# Antibody mutations against a Streptomyces DUF6303 protein

The target is a DUF6303 family protein from an unclassified Streptomyces; the sequence used may be a single domain of it. The site combines a helical surface bearing glutamates, alanines and a leucine with neighbouring strands and a loop near the C-terminus.

Target sequence: MSGTIRAQLADCGGWHLYVVLPDTGGVWPQLVWPAGASAPTLAERDEALAALGYEIVPGAAWQWCETSDTPDDPSATVWLYASVTVRLVAGVAP

Starting antibody Fv: VH: EVQLVESGGGLVQPGGSLRLSCAASGFTFSDYAMVWVRQAPGKGLEWVAFITYDGSNKYYADTMKGRFTISRDNSKNTLYLQMNSLRAEDTAVYYCTRYPAGPTYDEVWGQGTLVTVSS VL: DIQMTQSPSSLSASVGDRVTITCSASSSVSLVYWYQQKPGKSPKPWIYRTSNLQSGVPSRFSGSGSGTDFTLTISSLQPEDFATYYCQHRYSVRWTFGQGTKVEIK

Folding the sequences together gives this model.
Amino acid sequence: MSGTIRAQLADCGGWHLYVVLPDTGGVWPQLVWPAGASAPTLAERDEALAALGYEIVPGAAWQWCETSDTPDDPSATVWLYASVTVRLVAGVAP
Amino acid sequence: EVQLVESGGGLVQPGGSLRLSCAASGFTFSDYAMVWVRQAPGKGLEWVAFITYDGSNKYYADTMKGRFTISRDNSKNTLYLQMNSLRAEDTAVYYCTRYPAGPTYDEVWGQGTLVTVSS
Amino acid sequence: DIQMTQSPSSLSASVGDRVTITCSASSSVSLVYWYQQKPGKSPKPWIYRTSNLQSGVPSRFSGSGSGTDFTLTISSLQPEDFATYYCQHRYSVRWTFGQGTKVEIK
Repeated sequence: MSGTIRAQLADCGGWHLYVVLPDTGGVWPQLVWPAGASAPTLAERDEALAALGYEIVPGAAWQWCETSDTPDDPSATVWLYASVTVRLVAGVAP
Repeated sequence: EVQLVESGGGLVQPGGSLRLSCAASGFTFSDYAMVWVRQAPGKGLEWVAFITYDGSNKYYADTMKGRFTISRDNSKNTLYLQMNSLRAEDTAVYYCTRYPAGPTYDEVWGQGTLVTVSS
Repeated sequence: DIQMTQSPSSLSASVGDRVTITCSASSSVSLVYWYQQKPGKSPKPWIYRTSNLQSGVPSRFSGSGSGTDFTLTISSLQPEDFATYYCQHRYSVRWTFGQGTKVEIK
């Protein structure tokens, strides 16, 4: 699984799209939509990724997931996120 | 008000160099990726280069590769295009533009600066 | 390497005419963007994401299409619509423009 880069989309007081880079130890590249806005469309996600220097790997698609901190508790809050495999846009030159 | 103002164009001989600047105001410059586009006199639009919000990634059209360098100084709210080994076919108006991203589509273009490459 | 080909390269039409400009991609694309440019001015964003009018664009303009074929339509041509129109495709960070269509009023 080494070398796989993921982008994620989650609503944390507004939709956040970010690229997961755990080894950097710093702030991950991200774009944020205002609180109360609808989830970004596929076009908006592609634009956001490009602005961050990333693209979706050919053949990959966004996958929506739900999760809970306490999955055995039927009253626990469930939250949604989406993820997709991305890569740096090819052709970077000095 | 969001503004982009290009400068640094002028007359230059073939083989020469120029550095174009694009001064940004009215928005948080370091939040946005930036683009250069050019237009030769009487011709269509041609994408030149792209730079990410933090300057970490740069991309060029194949015809400019190795001769042009895009850069930015986020502390000065300024985008640059360094053009070396200039040729007559590089004669164009050069526009900077802010790459649109986020929930509101707000594409912004500068007025352009003319580069003339002539003997 | 997607190429965008506009048709026609130029046209003349009368005030009140319906005008259609086409933009053909060399392979399937998801979205197309349109720009209006008048002589001596920078390009103005006109239609984004195929069919959405930019703020201030008159409702006589519309955009449509999918796959390889996209159109910009002016339902009733006005004298201020004299301009060159460019279509554009975006593949990630790279932009590809059509060669332009010049609209002249008879």

Binder residues are marked HC (heavy chain) or LC (light chain), and numbering is sequential along each chain rather than following an antibody scheme. Structures and outcomes all come from prediction, with nothing measured in the lab. Each candidate is compared with its parent, the best design up to that point.

## CDR-H2 and the CDR3 loops

Candidate 1 changes HC tyrosine 59 to aspartate and HC tyrosine 99 to leucine. The predicted consequence is greatly weakened binding. In the parent, HC Tyr59 lies along the target loop from Val89 to Val92 and hydrogen bonds to the Val89 backbone, while HC Tyr99 covers target Glu47, Ala50 and Ala51. The mutant cannot be placed reliably, and either lost ring could be responsible.

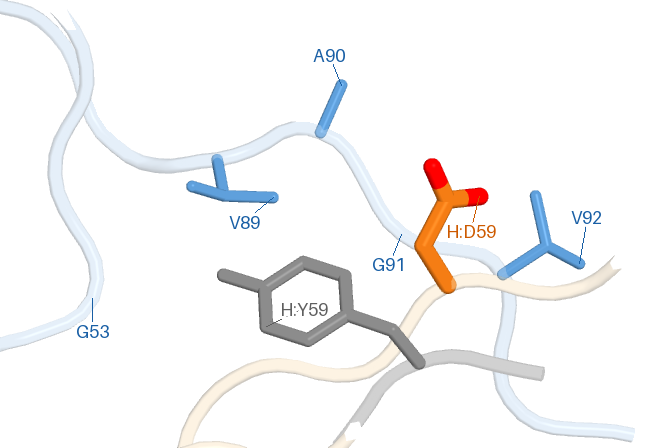
HC tyrosine 59 to aspartate beside target Val89 to Val92, with the old side chain gray, the new one orange and target residues blue. These views use one predicted model apiece and draw its polar contacts as dashes; the text goes by what most predictions agree on, which may be fewer bonds.

Candidate 2, with LC serine 92 to methionine, is predicted to underperform the parent by a wide margin. This CDR-L3 serine only grazes target Ala50, Tyr54, Glu55 and Val89. No dependable arrangement emerges with methionine, perhaps because there is little room for a longer side chain.

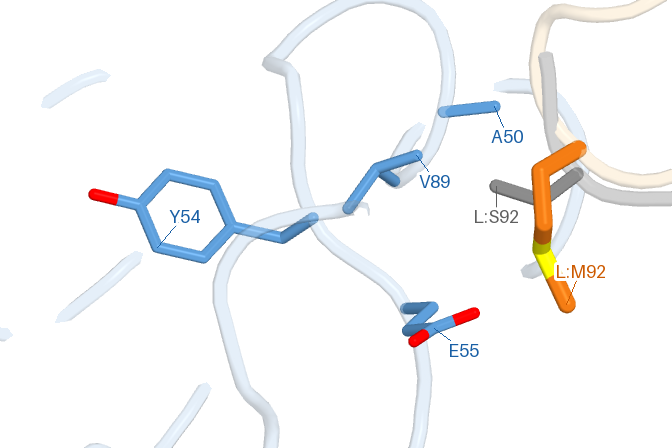
LC serine 92 to methionine near target Ala50, Tyr54, Glu55 and Val89.

Candidate 3 changes HC tyrosine 99 to asparagine. Taken alone, this mutation is expected to make binding far less tight. The CDR-H3 tyrosine rests on target Glu47, Ala50 and Ala51, and without it the complex becomes uncertain. A short polar amide is probably a poor substitute for a broad ring over alanine methyl groups.

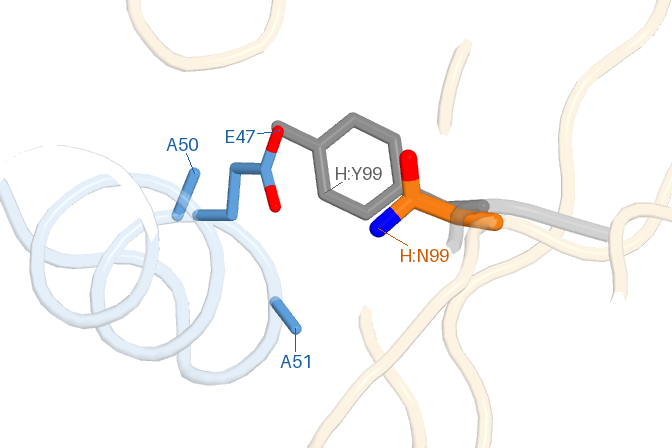
HC tyrosine 99 to asparagine with target Glu47, Ala50 and Ala51.

With HC proline 103 to isoleucine, candidate 4, predicted binding suffers. The proline, also in CDR-H3, sits against target Trp33 and Pro34, whereas the isoleucine's contacts cannot be established. Proline both stacks well on aromatic rings and restrains a loop, and either property may matter here.

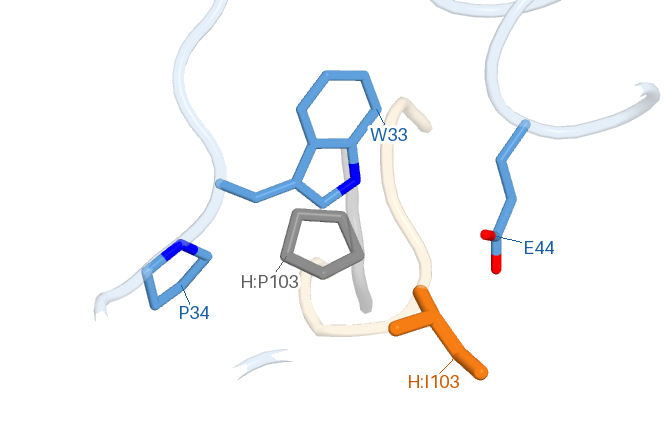
HC proline 103 to isoleucine near target Trp33 and Pro34.

Candidate 5 combines HC asparagine 57 to tyrosine with LC tyrosine 91 to lysine, and is expected to bind more avidly than the parent. The CDR-H2 asparagine packs only against target Val92; the new ring also reaches target Leu88 and Tyr54, hydrogen bonding to the latter. In CDR-L3, LC Tyr91 brushes target Glu55, and the lysine finds no steady partner.

Elsewhere, HC Thr52 meets target Leu52 and LC Arg94 hydrogen bonds to the backbone of target Ala90. HC Tyr59 exchanges its packing on that alanine for a hydrogen bond to the target Gly53 backbone. The contacts point toward HC Tyr57, but this candidate cannot separate the mutations. Both are carried forward.

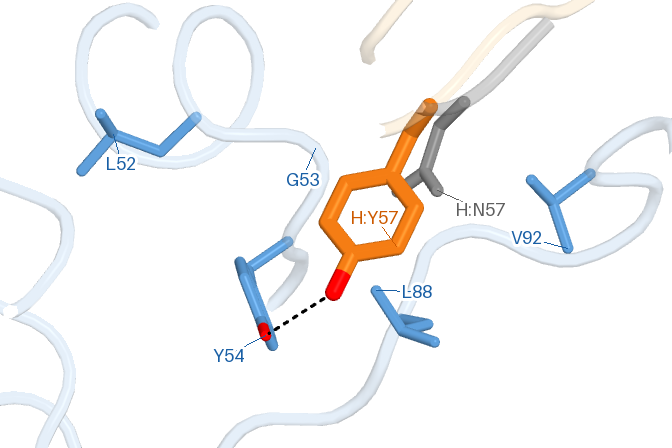
HC asparagine 57 to tyrosine among target Tyr54, Leu88 and Val92.

## CDR-H2 at the end of the target helix

Relative to the parent, HC tyrosine 53 to leucine (candidate 6) strengthens the modelled association. The tyrosine touches target Pro29 and Leu52, while the leucine settles on target Ala51 and Leu52. A branched aliphatic group seems to fit this nonpolar end of the helix better, and the mutation is kept.

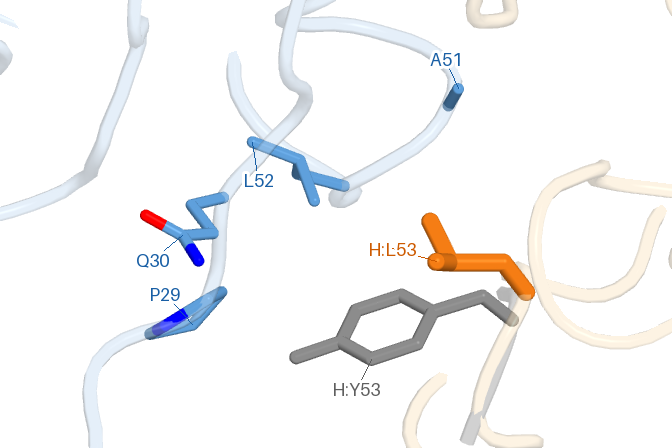
HC tyrosine 53 to leucine with target Pro29, Ala51 and Leu52.

Candidate 7 takes HC leucine 53 to glycine, and the computed result is weakened binding. Packing on target Ala51 and Leu52 shrinks to a glancing touch of Ala51. HC Phe50 picks up that alanine, and HC Tyr57 recovers contacts with target Tyr54 that the parent lacks, but these apparently cannot replace the leucine's hydrophobic surface.

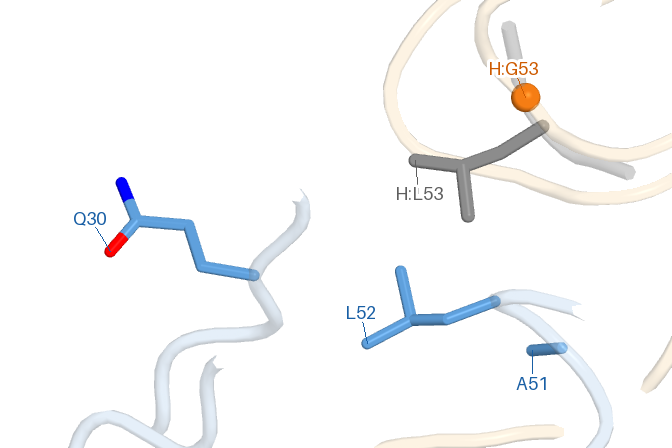
HC leucine 53 to glycine beside target Gln30, Ala51 and Leu52.

Candidate 8, with HC tyrosine 57 to valine, falls far short of the parent in predicted binding. The ring spans target Leu88 and Val92, whereas valine scarcely reaches Val92. HC Thr52 also loses target Leu52, and LC Arg94 its hydrogen bond to target Ala90. Hydrophobicity without reach appears insufficient here.

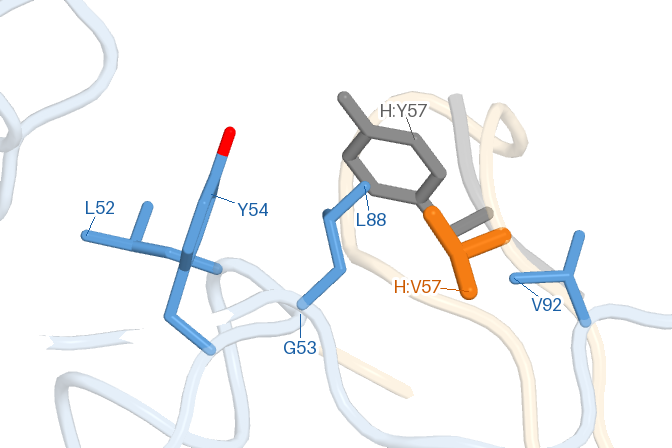
HC tyrosine 57 to valine near target Tyr54, Leu88 and Val92.

On its own, HC threonine 52 to lysine (candidate 9) is expected to leave the antibody much less tightly bound. The threonine nestles against target Ala51 and Leu52, and the lysine version has no trustworthy placement. A long, charged side chain probably fits badly into this close nonpolar contact.

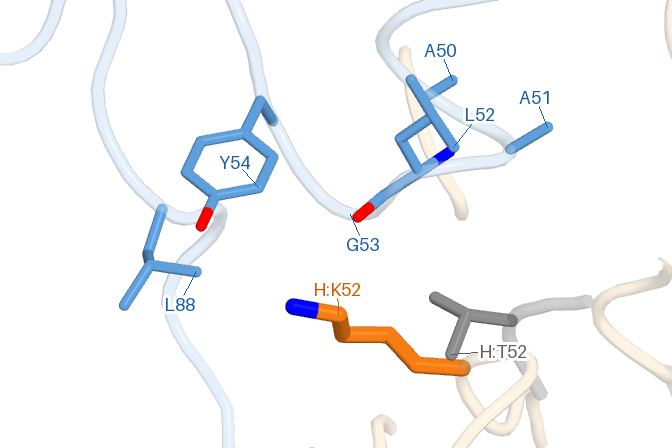
HC threonine 52 to lysine with target Ala50 to Tyr54 and Leu88.

As for HC leucine 53 to arginine, candidate 10, computed binding suffers severely. The leucine's fit on target Ala51 and Leu52 gives way to an unresolved complex. Together with tyrosine and glycine, arginine suggests that this position prefers a medium-sized hydrophobic group.

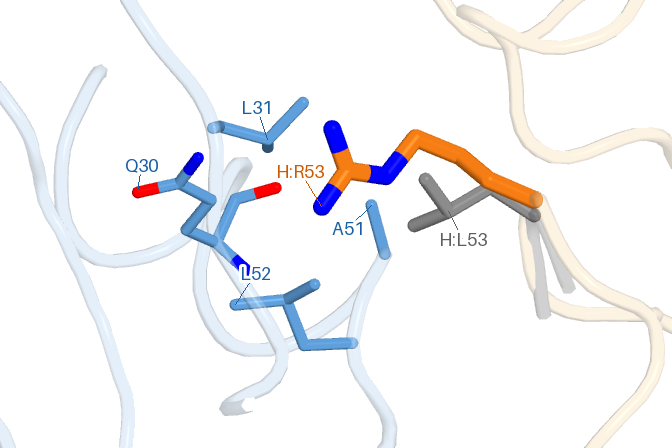
HC leucine 53 to arginine, overlaid on the parent's pose, near target Leu31, Ala51 and Leu52.

## Around target Glu47 and the C-terminal loop

Candidate 11, the HC alanine 101 to asparagine mutant, is predicted to bind more avidly than the parent. The CDR-H3 alanine touches target Glu47; the asparagine instead meets target Leu31, while HC Pro100 takes up Glu47. LC Arg49 loses its salt bridge to target Glu44, and LC Val93 its contact with target Ala50. The benefit may come from a reseated loop, since no hydrogen bond from the new amide to the target appears. The mutation is retained.

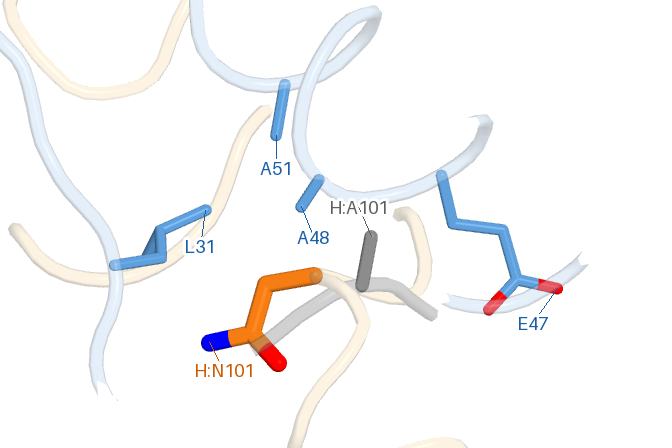
HC alanine 101 to asparagine with target Leu31, Glu47, Ala48 and Ala51.

Candidate 12 pairs HC proline 100 to tyrosine with LC valine 93 to phenylalanine. Relative to the parent, they greatly weaken the modelled association. The positions keep their respective target partners, Glu47 and Val89, and the light chain regains polar contacts with target Glu44 and Glu47. However, HC Leu53 and HC Tyr59 lose hydrogen bonds to the target backbone, and HC Tyr60 leaves target Ala93. The added bulk may shift the antibody, though neither mutation can be singled out.

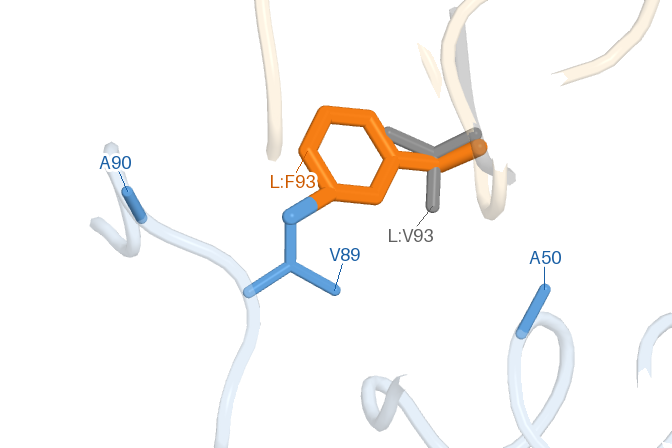
LC valine 93 to phenylalanine beside target Ala50, Val89 and Ala90.

Candidate 13 changes HC tyrosine 57 to asparagine and HC proline 103 to leucine, with weakened binding as the predicted consequence. The tyrosine's packing on target Leu88 and Val92 fades to marginal contacts, and the leucine keeps target Trp33 but misses Val32. Despite some new contacts elsewhere, HC Lys58 loses its backbone hydrogen bond with target Ala93. A looser hold on that loop may contribute, but the two effects are entangled.

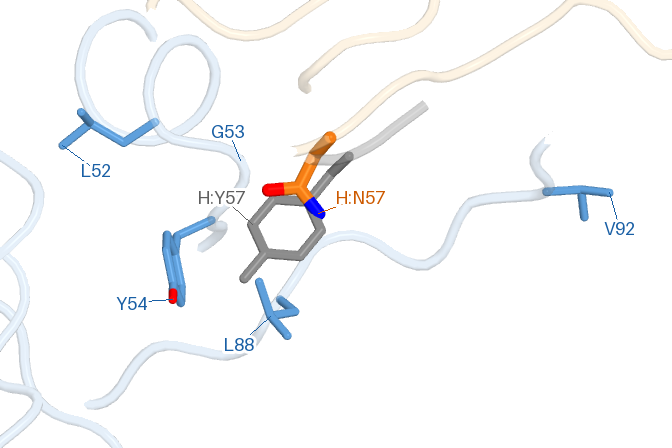
HC tyrosine 57 to asparagine near target Leu52, Gly53, Leu88 and Val92.

Candidate 14, with HC tyrosine 59 to arginine, is computed to bind far more weakly than the parent. The tyrosine lies on target Val89, Gly91 and Val92 and hydrogen bonds to the Val89 backbone; with arginine, the binding geometry is undetermined. Arginine can donate hydrogen bonds but presumably cannot stand in for the neutral aromatic ring.

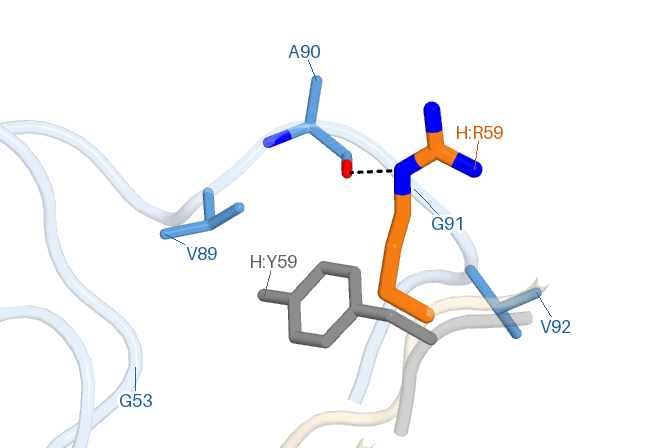
HC tyrosine 59 to arginine alongside target Gly53 and Val89 to Val92.

By itself, LC arginine 49 to leucine (candidate 15) is expected to make binding much less tight. This CDR-L2 position trades a salt bridge with target Glu47 for packing on target Ala43. HC Tyr105 now touches the glutamate, but neutral contacts apparently do not make up for the charge pairing.

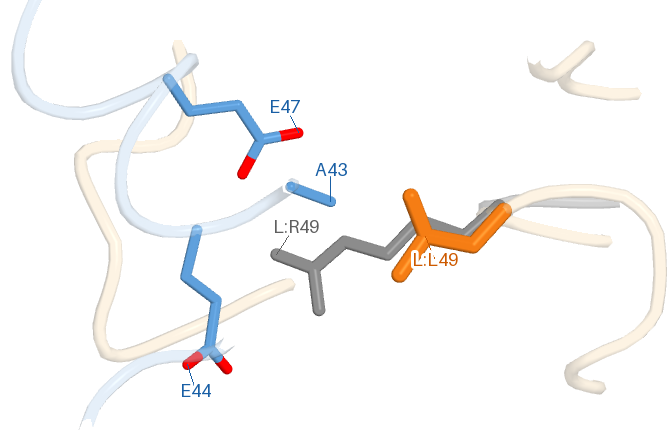
LC arginine 49 to leucine with target Ala43, Glu44 and Glu47.

With HC proline 100 to threonine, candidate 16, predicted binding suffers heavily. The proline presses against target Glu47, which threonine hardly reaches. That local difference is small for so large an effect, so the proline may also hold CDR-H3 in shape.

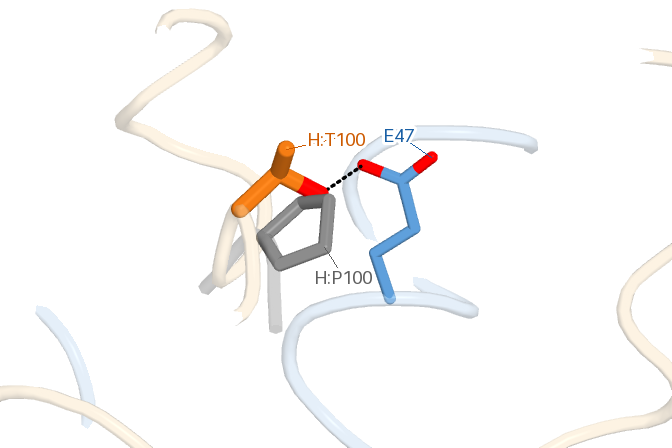
HC proline 100 to threonine beside target Glu47.

## The whole interface

The best design is candidate 11, which is confidently modelled and predicted to bind far better than the start. It carries HC tyrosine 53 to leucine, HC asparagine 57 to tyrosine, HC alanine 101 to asparagine and LC tyrosine 91 to lysine, the last never tested alone.

Final Fv: VH: EVQLVESGGGLVQPGGSLRLSCAASGFTFSDYAMVWVRQAPGKGLEWVAFITLDGSYKYYADTMKGRFTISRDNSKNTLYLQMNSLRAEDTAVYYCTRYPNGPTYDEVWGQGTLVTVSS VL: DIQMTQSPSSLSASVGDRVTITCSASSSVSLVYWYQQKPGKSPKPWIYRTSNLQSGVPSRFSGSGSGTDFTLTISSLQPEDFATYYCQHRKSVRWTFGQGTKVEIK

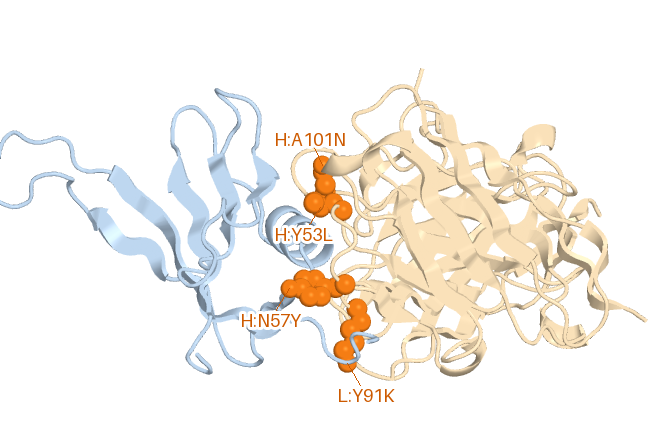
The final complex, with the target pale blue, the binder pale orange and side chains that differ from the start as orange spheres.

Over target Ala50 to Leu52, the predictions favor uncharged, well-fitted side chains: compact HC Thr52, aliphatic HC Leu53 and aromatic HC Tyr99. Along target Leu88 to Val92, they favor tyrosines at HC 57 and HC 59, which supply reach and, at HC 59, a hydrogen bond to the backbone. Target Glu47 is best served by positively charged LC Arg49 together with HC Pro100, while HC Asn101 and HC Pro103 cover target Leu31 to Trp33.

The predictions argue against long charged side chains at HC 52, 53 and 59, against shrinking the rings at HC 57 and 99, and against replacing the CDR-H3 prolines or LC Arg49. Extra bulk is also disfavored at LC 92, and possibly at LC 93.